# Fitting a minibinder to a worm dihydrofolate reductase

An aspartate, charged among largely hydrophobic neighbours, marks the binding site on our target, a putative dihydrofolate reductase from Caenorhabditis elegans. The 92-residue binder meets it mainly through its first helix and first strand. All structures and effects on binding here are computed rather than measured.

Target sequence: MRKMNLIVAMDAEGGIGKNGVLPWRIKKDMQYFASVTKNVSDQSKRNAVLMGRKCWESIPVTRRPLAGRLNIVLSRQLPAQKSDDYIVVNSLEAAMKLLSEPPFVDSIETIWNIGGAEIYDLALRENLVDEIHLTRIFKNFEADVHLKSLDFSKMEKVQNAEVSSENSEIFEENGLKFEFCKWKVVENH

Starting binder: MEKIGDPKSLYAIMEFLGEDDSIDVLSAGVAEFSPNLRITVVIYEKDGKLYETAYVTKDGEEEEIQFPLEEDFDIEEEYDEVLEEFKELLNQ

Predicted starting complex, target first:
Amino acid sequence: MRKMNLIVAMDAEGGIGKNGVLPWRIKKDMQYFASVTKNVSDQSKRNAVLMGRKCWESIPVTRRPLAGRLNIVLSRQLPAQKSDDYIVVNSLEAAMKLLSEPPFVDSIETIWNIGGAEIYDLALRENLVDEIHLTRIFKNFEADVHLKSLDFSKMEKVQNAEVSSENSEIFEENGLKFEFCKWKVVENH
Amino acid sequence: MEKIGDPKSLYAIMEFLGEDDSIDVLSAGVAEFSPNLRITVVIYEKDGKLYETAYVTKDGEEEEIQFPLEEDFDIEEEYDEVLEEFKELLNQ
Repeated sequence: MRKMNLIVAMDAEGGIGKNGVLPWRIKKDMQYFASVTKNVSDQSKRNAVLMGRKCWESIPVTRRPLAGRLNIVLSRQLPAQKSDDYIVVNSLEAAMKLLSEPPFVDSIETIWNIGGAEIYDLALRENLVDEIHLTRIFKNFEADVHLKSLDFSKMEKVQNAEVSSENSEIFEENGLKFEFCKWKVVENH
Repeated sequence: MEKIGDPKSLYAIMEFLGEDDSIDVLSAGVAEFSPNLRITVVIYEKDGKLYETAYVTKDGEEEEIQFPLEEDFDIEEEYDEVLEEFKELLNQ
């Protein structure tokens, strides 16, 4: 079965959100998000970004779908849609089936789950995650949103090719230290 | 009212601003008051000036409203203030 990767940012206590705002200012992480979700090893392919309805509808109408990537929207509320640039499906299973068949099995290199929290948790519960690309921020922001299904004991931290250091490199921006971690699921599917 | 607060979703929502090299996105927040009423607030710097922009979606129609912003702002306070202003205005 085809798998997806999560791209997610967390504070020191594993929190991923507070009061509905972005609690940190890390330009390098925003650049990392755009770079990683667009990056392909095969230039004849592109990536897909998987998101929930609220994320999709919060992107300004004139600015969606997100460029250079197939946008997959999970919603039971929105009408089903299939086009060259975005697709609306009513379940994660339907999304993964679609992405496992032509033309997408041949044209989509990596499936990036960009959240929110409910969509991350769903993919974890369904055992559909291969890698977690985690921005770990070394400060506690007293977040009120956490991932309920995340279990690092079933994962292995691996070197992240997106950083130049032989060891994990700690970055600093606006008084915040952070790291771009990569975790790989090690259990059988 | 429901808020969207995970960072990567917020980065996706405001990525179009991040594509402009003259813009430095500082923060964002999203609140959904109903399926037909949503407000995204973005705080960014452009050409050395701070801006606070609300993207308001009401009944499928979208409007962009910008405000100048003082350098000593508190992101959570600004977000709450904008939401409260639009909440009162949109209940007309």

Each round mutates the best design so far and is judged against it.

## Round 1: K3Y/L50P/Y79F

Q: Would K3Y/L50P/Y79F tighten or loosen the predicted grip on the target?

A: Tighten it slightly, so the mutations stay. In a binder loop, Tyr3 trades lysine's hydrogen bond to target Asn19 for packing against it. On helix 2, Phe79 keeps target Val21 but leaves Gly20, while binder position 50 makes no lasting contact. These changes don't clearly explain the gain.

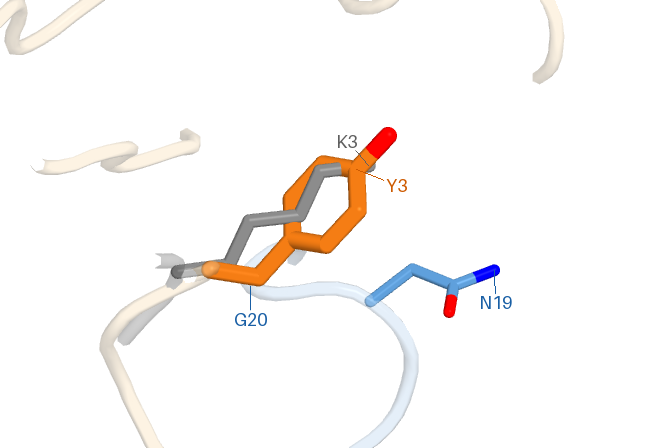
K3Y beside target Asn19 and Gly20, with the old side chain gray, the new one orange and target residues blue. Here and below, any dashes link polar atoms that lie close in one sampled model; only those that persist from model to model count as bonds in the text.

## Round 2: D6N/T40S

Q: What's the verdict on D6N/T40S?

A: Unfavourable, with far weaker predicted binding; both are dropped. Binder loop residue 6 loses its charge and shifts from target Ile16 to Gly116 and Tyr120. On strand 2, Ser40 retains threonine's hydrogen bond to the target's Ser58 backbone. Helix 1 loses contacts with target Val21, Trp24 and Phe33, suggesting that it sits less well.

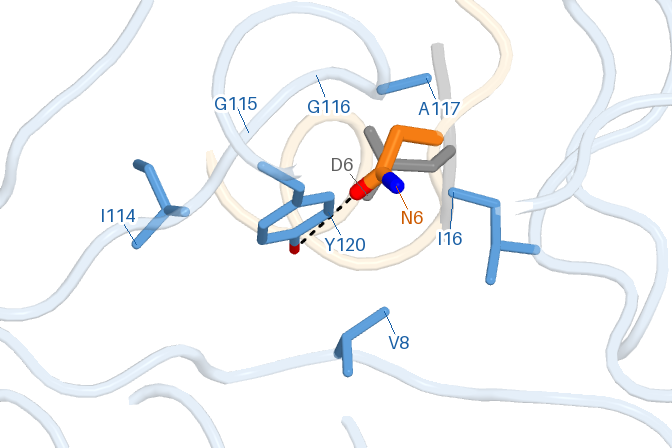
D6N among target Ile16, Gly116, Ala117 and Tyr120.

## Round 3: K8R/S9F

Q: Does K8R/S9F raise, lower or preserve predicted binding?

A: Lowers it, and the pair is discarded. On helix 1, Arg8 maintains lysine's salt bridge to target Asp29. Binder Phe9 reaches target Ser58 but lacks serine's hydrogen bond to the Ile114 backbone. Neighbouring binder Leu10 loses target Val21 and Leu22, so the ring may crowd the helix.

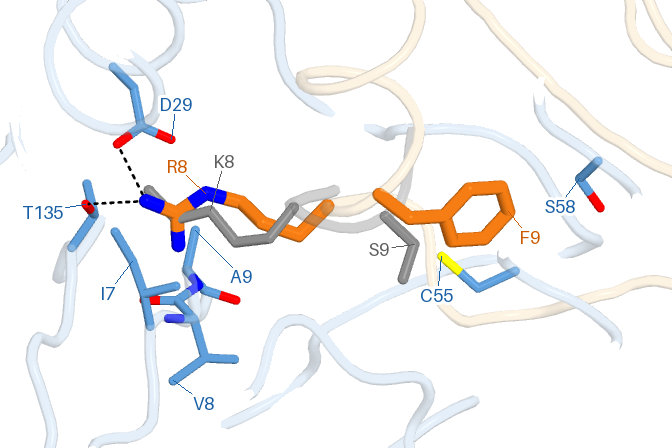
K8R/S9F with target Asp29, Cys55, Ser58 and Thr135.

## Round 4: S9Y/F16Y/E62Y

Q: In your opinion, does S9Y/F16Y/E62Y push predicted affinity up or down?

A: Far down, so none is kept. Binder Tyr9 also forfeits the bond to target Ile114. Further along helix 1, Tyr16 still meets target Arg63, while Tyr62 on strand 4 loses glutamate's hydrogen bond to the target's Val61 backbone. Bulk at binder position 9 is again a suspect, though not isolated.

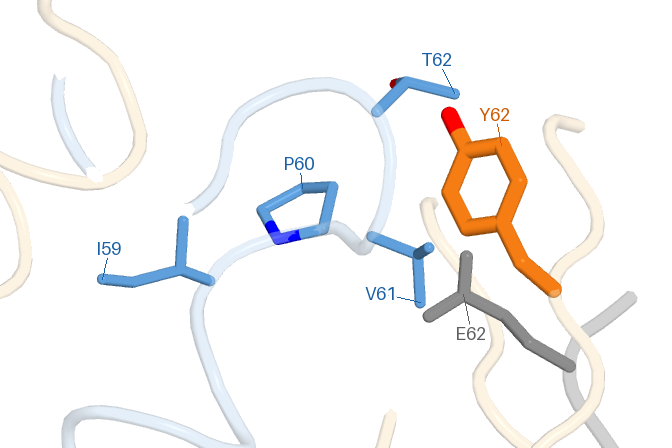
E62Y beside target Pro60, Val61 and Thr62.

## Round 5: Y3K/P7A

Q: Would Y3K/P7A tighten or loosen the modelled grip?

A: Tighten it a little, and both carry forward. Binder Lys3 recovers its hydrogen bond to target Asn19. On helix 1, Ala7 gives up some of proline's packing but keeps target Trp24 and forms a backbone hydrogen bond with Ile16. Alanine has the backbone NH that proline lacks, which plausibly helps.

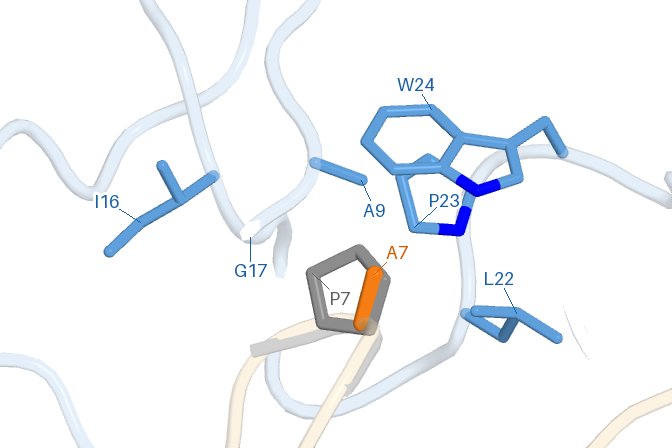
P7A with target Ile16, Leu22, Pro23 and Trp24.

## Round 6: V25P/T57I

Q: What's the verdict on V25P/T57I?

A: Favourable: predicted binding improves slightly, and both stay. On strand 1, Pro25 rests against target Met30 as valine did. On strand 3, Ile57 grazes target Glu57 and Val61, where threonine had no stable contact. Added packing elsewhere, on target Pro60 and Val21, may contribute.

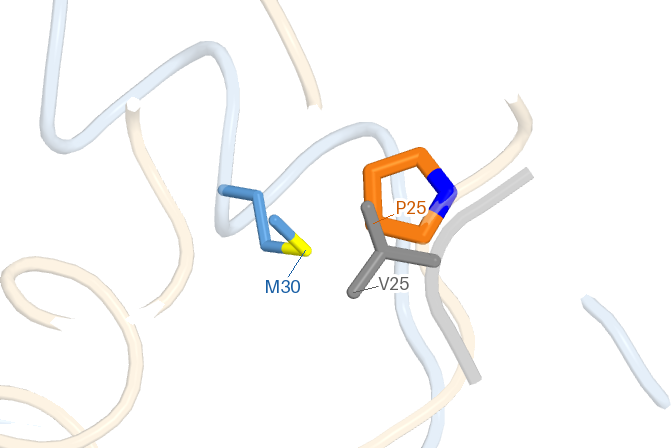
V25P beside target Met30.

## Round 7: L17M/E76L

Q: Is L17M/E76L expected to raise, lower or preserve binding?

A: Lower it, so both are dropped. Position 17 on helix 1 has no lasting target contact either way. On helix 2, Leu76 touches target Lys18 and Val21 but cannot make glutamate's salt bridge to that lysine, a likely cost.

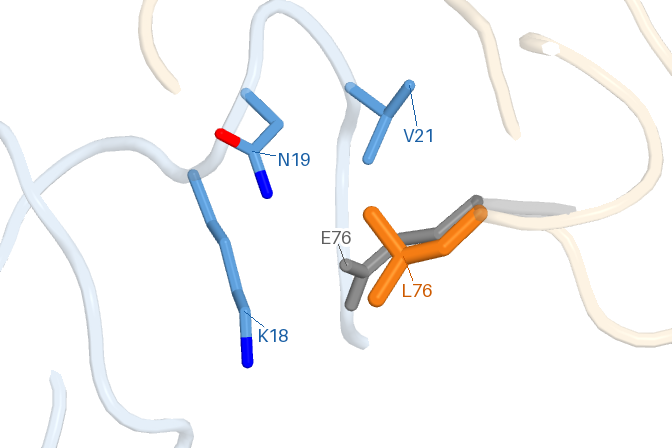
E76L with target Lys18, Asn19 and Val21.

## Round 8: G29M

Q: Do you think G29M pushes computed affinity up or down?

A: Slightly down, so glycine stays. On strand 1, Gly29 only brushes target Gly20 and Val21, whereas methionine settles against Val21. Contacts with target Ala117, Leu66 and Leu22 disappear as others form, so the added packing may not repay the rearrangement.

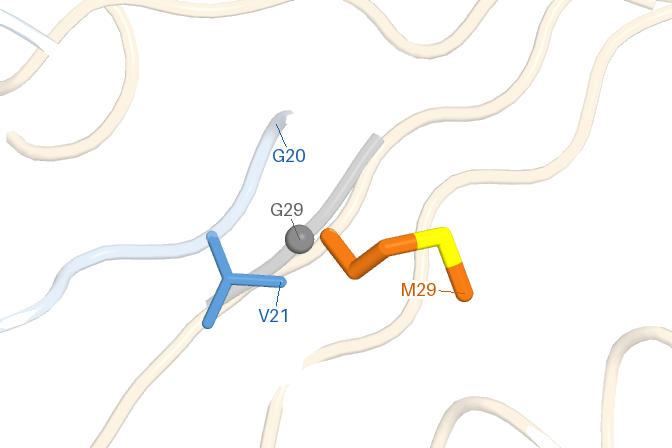
G29M beside target Gly20 and Val21.

## Round 9: L26I

Q: Would L26I tighten or loosen the predicted hold?

A: Tighten it slightly, and it is kept. Either side chain on strand 1 lies against target Arg25. The benefit may be indirect: beta-branched isoleucine suits a strand, binder Glu45 gains a salt bridge to target Arg25, and binder Lys8 gains a hydrogen bond to target Thr135.

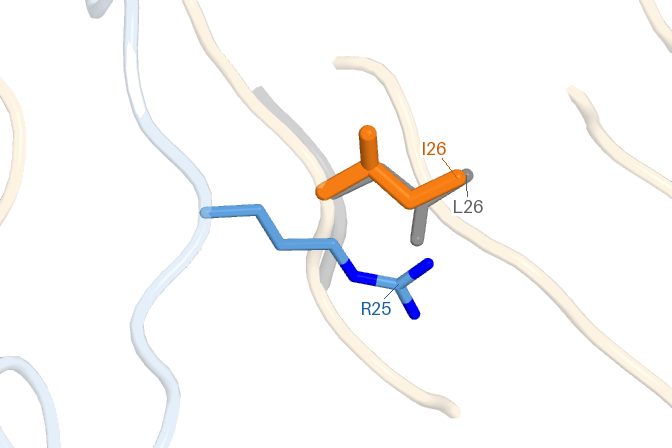
L26I beside target Arg25.

## Round 10: I13A/D47G

Q: What's the verdict on I13A/D47G?

A: Mildly favourable for predicted binding; both carry forward. On helix 1, the smaller Ala13 keeps target Ser58 and releases Ile59, which binder Ala12 now meets, perhaps because the helix settles differently. Binder loop position 47 has no persistent contact, although an indirect contribution remains possible.

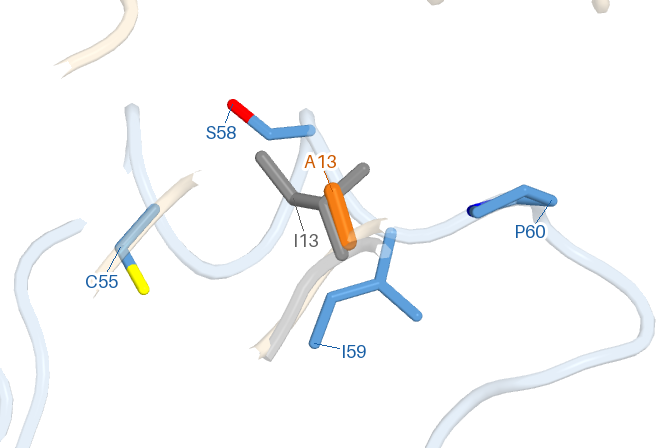
I13A with target Cys55, Ser58, Ile59 and Pro60.

## Round 11: T40N/E76N

Q: Does T40N/E76N raise, lower or preserve modelled binding?

A: Lowers it, and neither stays. Binder Asn40 retains the hydrogen bond to target Ser58. Binder Asn76 retains the one to target Asn19 but loses the packing and salt bridge with Lys18. Together with round 7, this suggests that the negative charge matters.

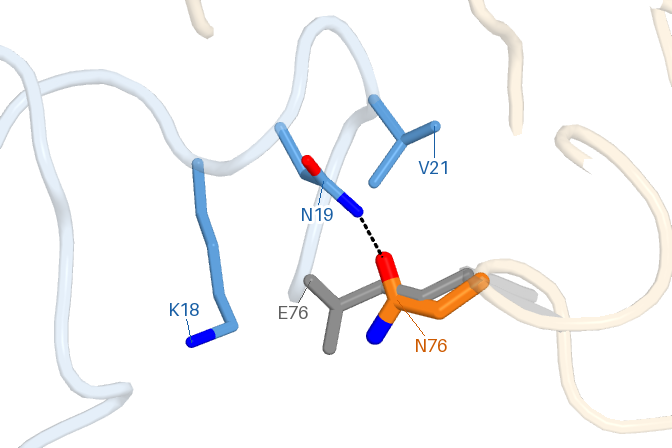
E76N with target Lys18, Asn19 and Val21.

## Round 12: G29L/V30N/E62N

Q: Would you say G29L/V30N/E62N moves predicted affinity up or down?

A: Neither direction, it seems, so the best design so far stands. On strand 1, Leu29 leans on target Val21, and Asn30 preserves valine's backbone pairing with target Gly20. Binder Asn62 loses glutamate's hydrogen bonds to target Val61 and Thr62. New contacts near the binder's N-terminus may compensate.

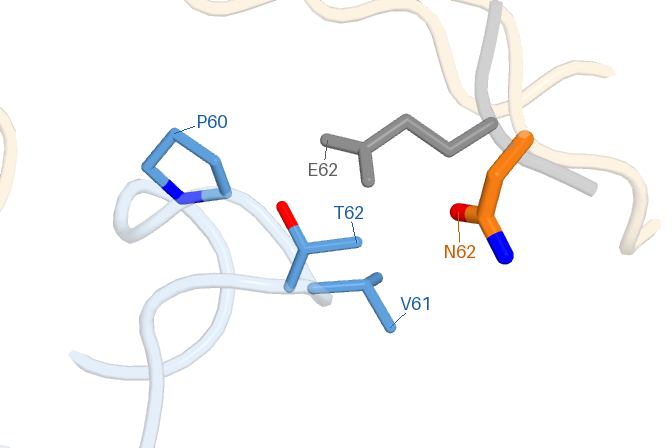
E62N beside target Pro60, Val61 and Thr62.

## Round 13: A7M/Y55M

Q: Would A7M/Y55M tighten or loosen the computed grip?

A: Loosen it; both are discarded. Binder Met7 keeps the backbone bond with target Ile16 and spreads onto Ala9, Gly17, Leu22 and Pro23. On strand 3, Met55 meets target Pro60 as tyrosine did. The richer packing doesn't explain the decline, and either methionine could be responsible.

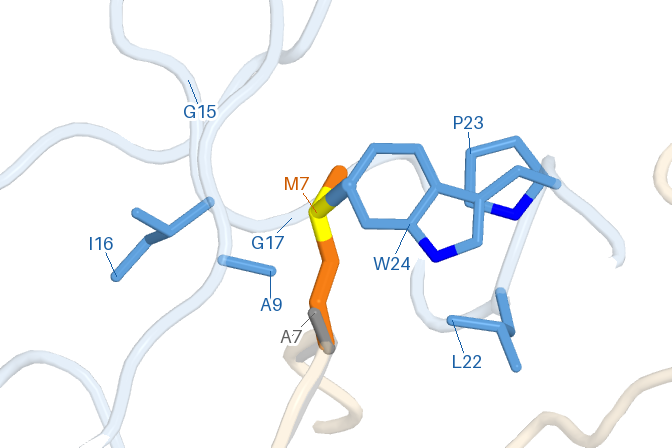
A7M among target Ala9, Ile16, Leu22 and Trp24.

## Round 14: I4W/Y11M

Q: What's the verdict on I4W/Y11M?

A: Neutral. Predicted binding is about the same, and neither is adopted. In the binder's first loop, Trp4 keeps target Lys54 and adds Glu57. On helix 1, Met11 still contacts target Asp29, Met30 and Phe33, without tyrosine's hydrogen bonds to Trp24 and Asp29. Those bonds may be dispensable, or the tryptophan may offset their loss.

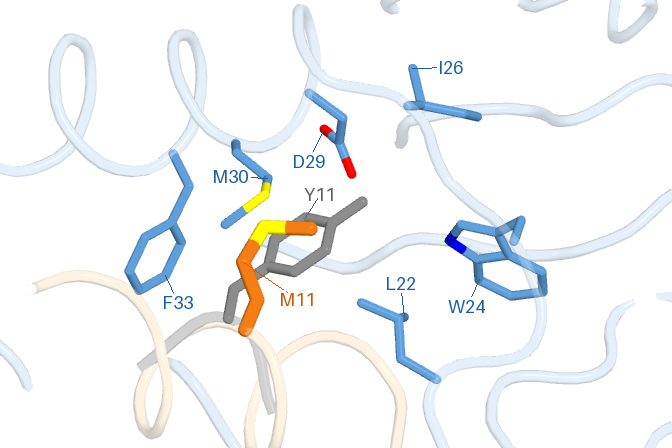
Y11M with target Trp24, Asp29, Met30 and Phe33.

## Round 15: V30Y/E62L

Q: Does V30Y/E62L raise, lower or preserve predicted binding?

A: Lowers it greatly, so both are dropped. Binder Tyr30 reaches target Arg53, Lys54 and Glu57, abandoning the backbone pairing with Gly20. Binder Leu62 loses the hydrogen bonds to target Val61 and Thr62, and binder Ala7 loses its bond with target Ile16. Since round 12 tolerates losing the same glutamate, displacement by the bulky tyrosine seems the likelier cause.

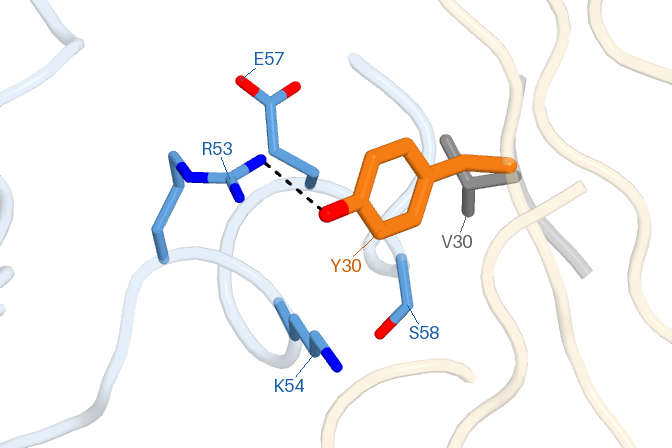
V30Y with target Arg53, Lys54, Glu57 and Ser58, the old binder laid onto the new pose.

## Round 16: K8R/Y11H/G18L

Q: In your view, does K8R/Y11H/G18L push expected affinity up or down?

A: Up, and these helix 1 mutations are kept. Binder Arg8 holds the salt bridge to target Asp29 and adds a hydrogen bond to Thr135. Binder His11 preserves tyrosine's packing without its hydrogen bonds. Binder Leu18 reaches target Met30 and Gln31, where glycine made no lasting contact, plausibly burying more hydrophobic surface. No mutation earns sole credit, but arginine's presence here points to S9F as the trouble in round 3.

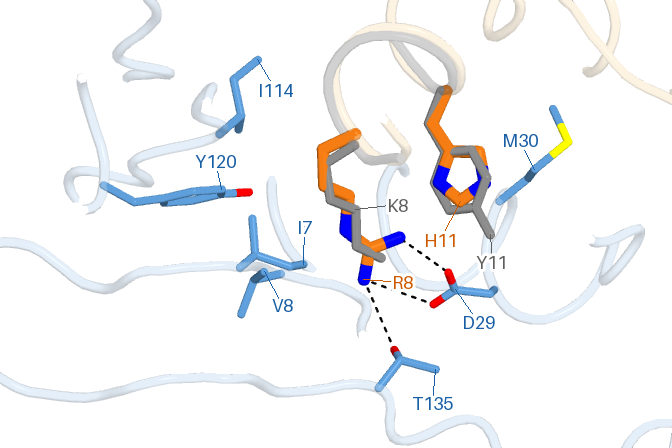
K8R/Y11H with target Ile7, Val8, Asp29, Met30 and Thr135.

## What this target wants

Round 16 gives the overall best design, predicted to bind far better than the start, with a confidently modelled interface. It carries P7A/K8R/Y11H/I13A/G18L/V25P/L26I/D47G/L50P/T57I/Y79F.

Final binder: MEKIGDARSLHAAMEFLLEDDSIDPISAGVAEFSPNLRITVVIYEKGGKPYETAYVIKDGEEEEIQFPLEEDFDIEEEFDEVLEEFKELLNQ

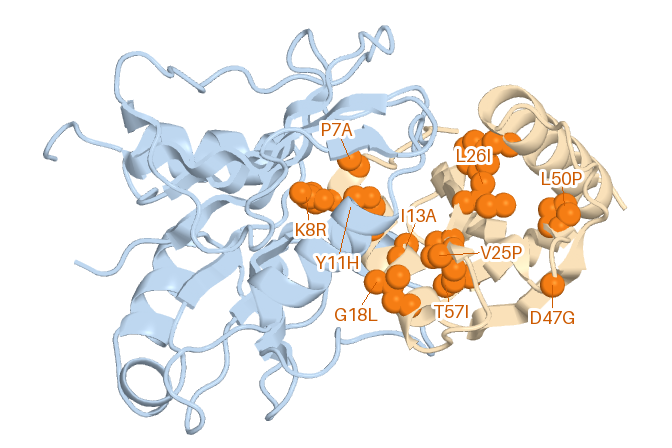
The final complex, with the target pale blue, the binder pale orange and side chains that differ from the start as orange spheres.

The predictions favor a binder whose first helix carries the interface. It offers a positive side chain at 8 for target Asp29, a residue at 11 that fits against target Met30 and Phe33, and leucine at 18 for target Met30 and Gln31. Small residues suit binder positions 7, 9 and 13, with a free backbone NH at 7.

Around that helix, they favor strand 1 pairing through binder positions 28 and 30 with the backbone of target Leu22 and Gly20, isoleucine at 26 against target Arg25, and glutamate at 76 near target Lys18, although that salt bridge is absent from the final model.

They disfavor aromatic rings at binder positions 9 and 30, uncharged replacements at 76, and the pairs D6N/T40S and A7M/Y55M, while extra bulk at binder position 29 brings no evident gain. Most of these preferences are inferred from mutations made together, so each remains tentative.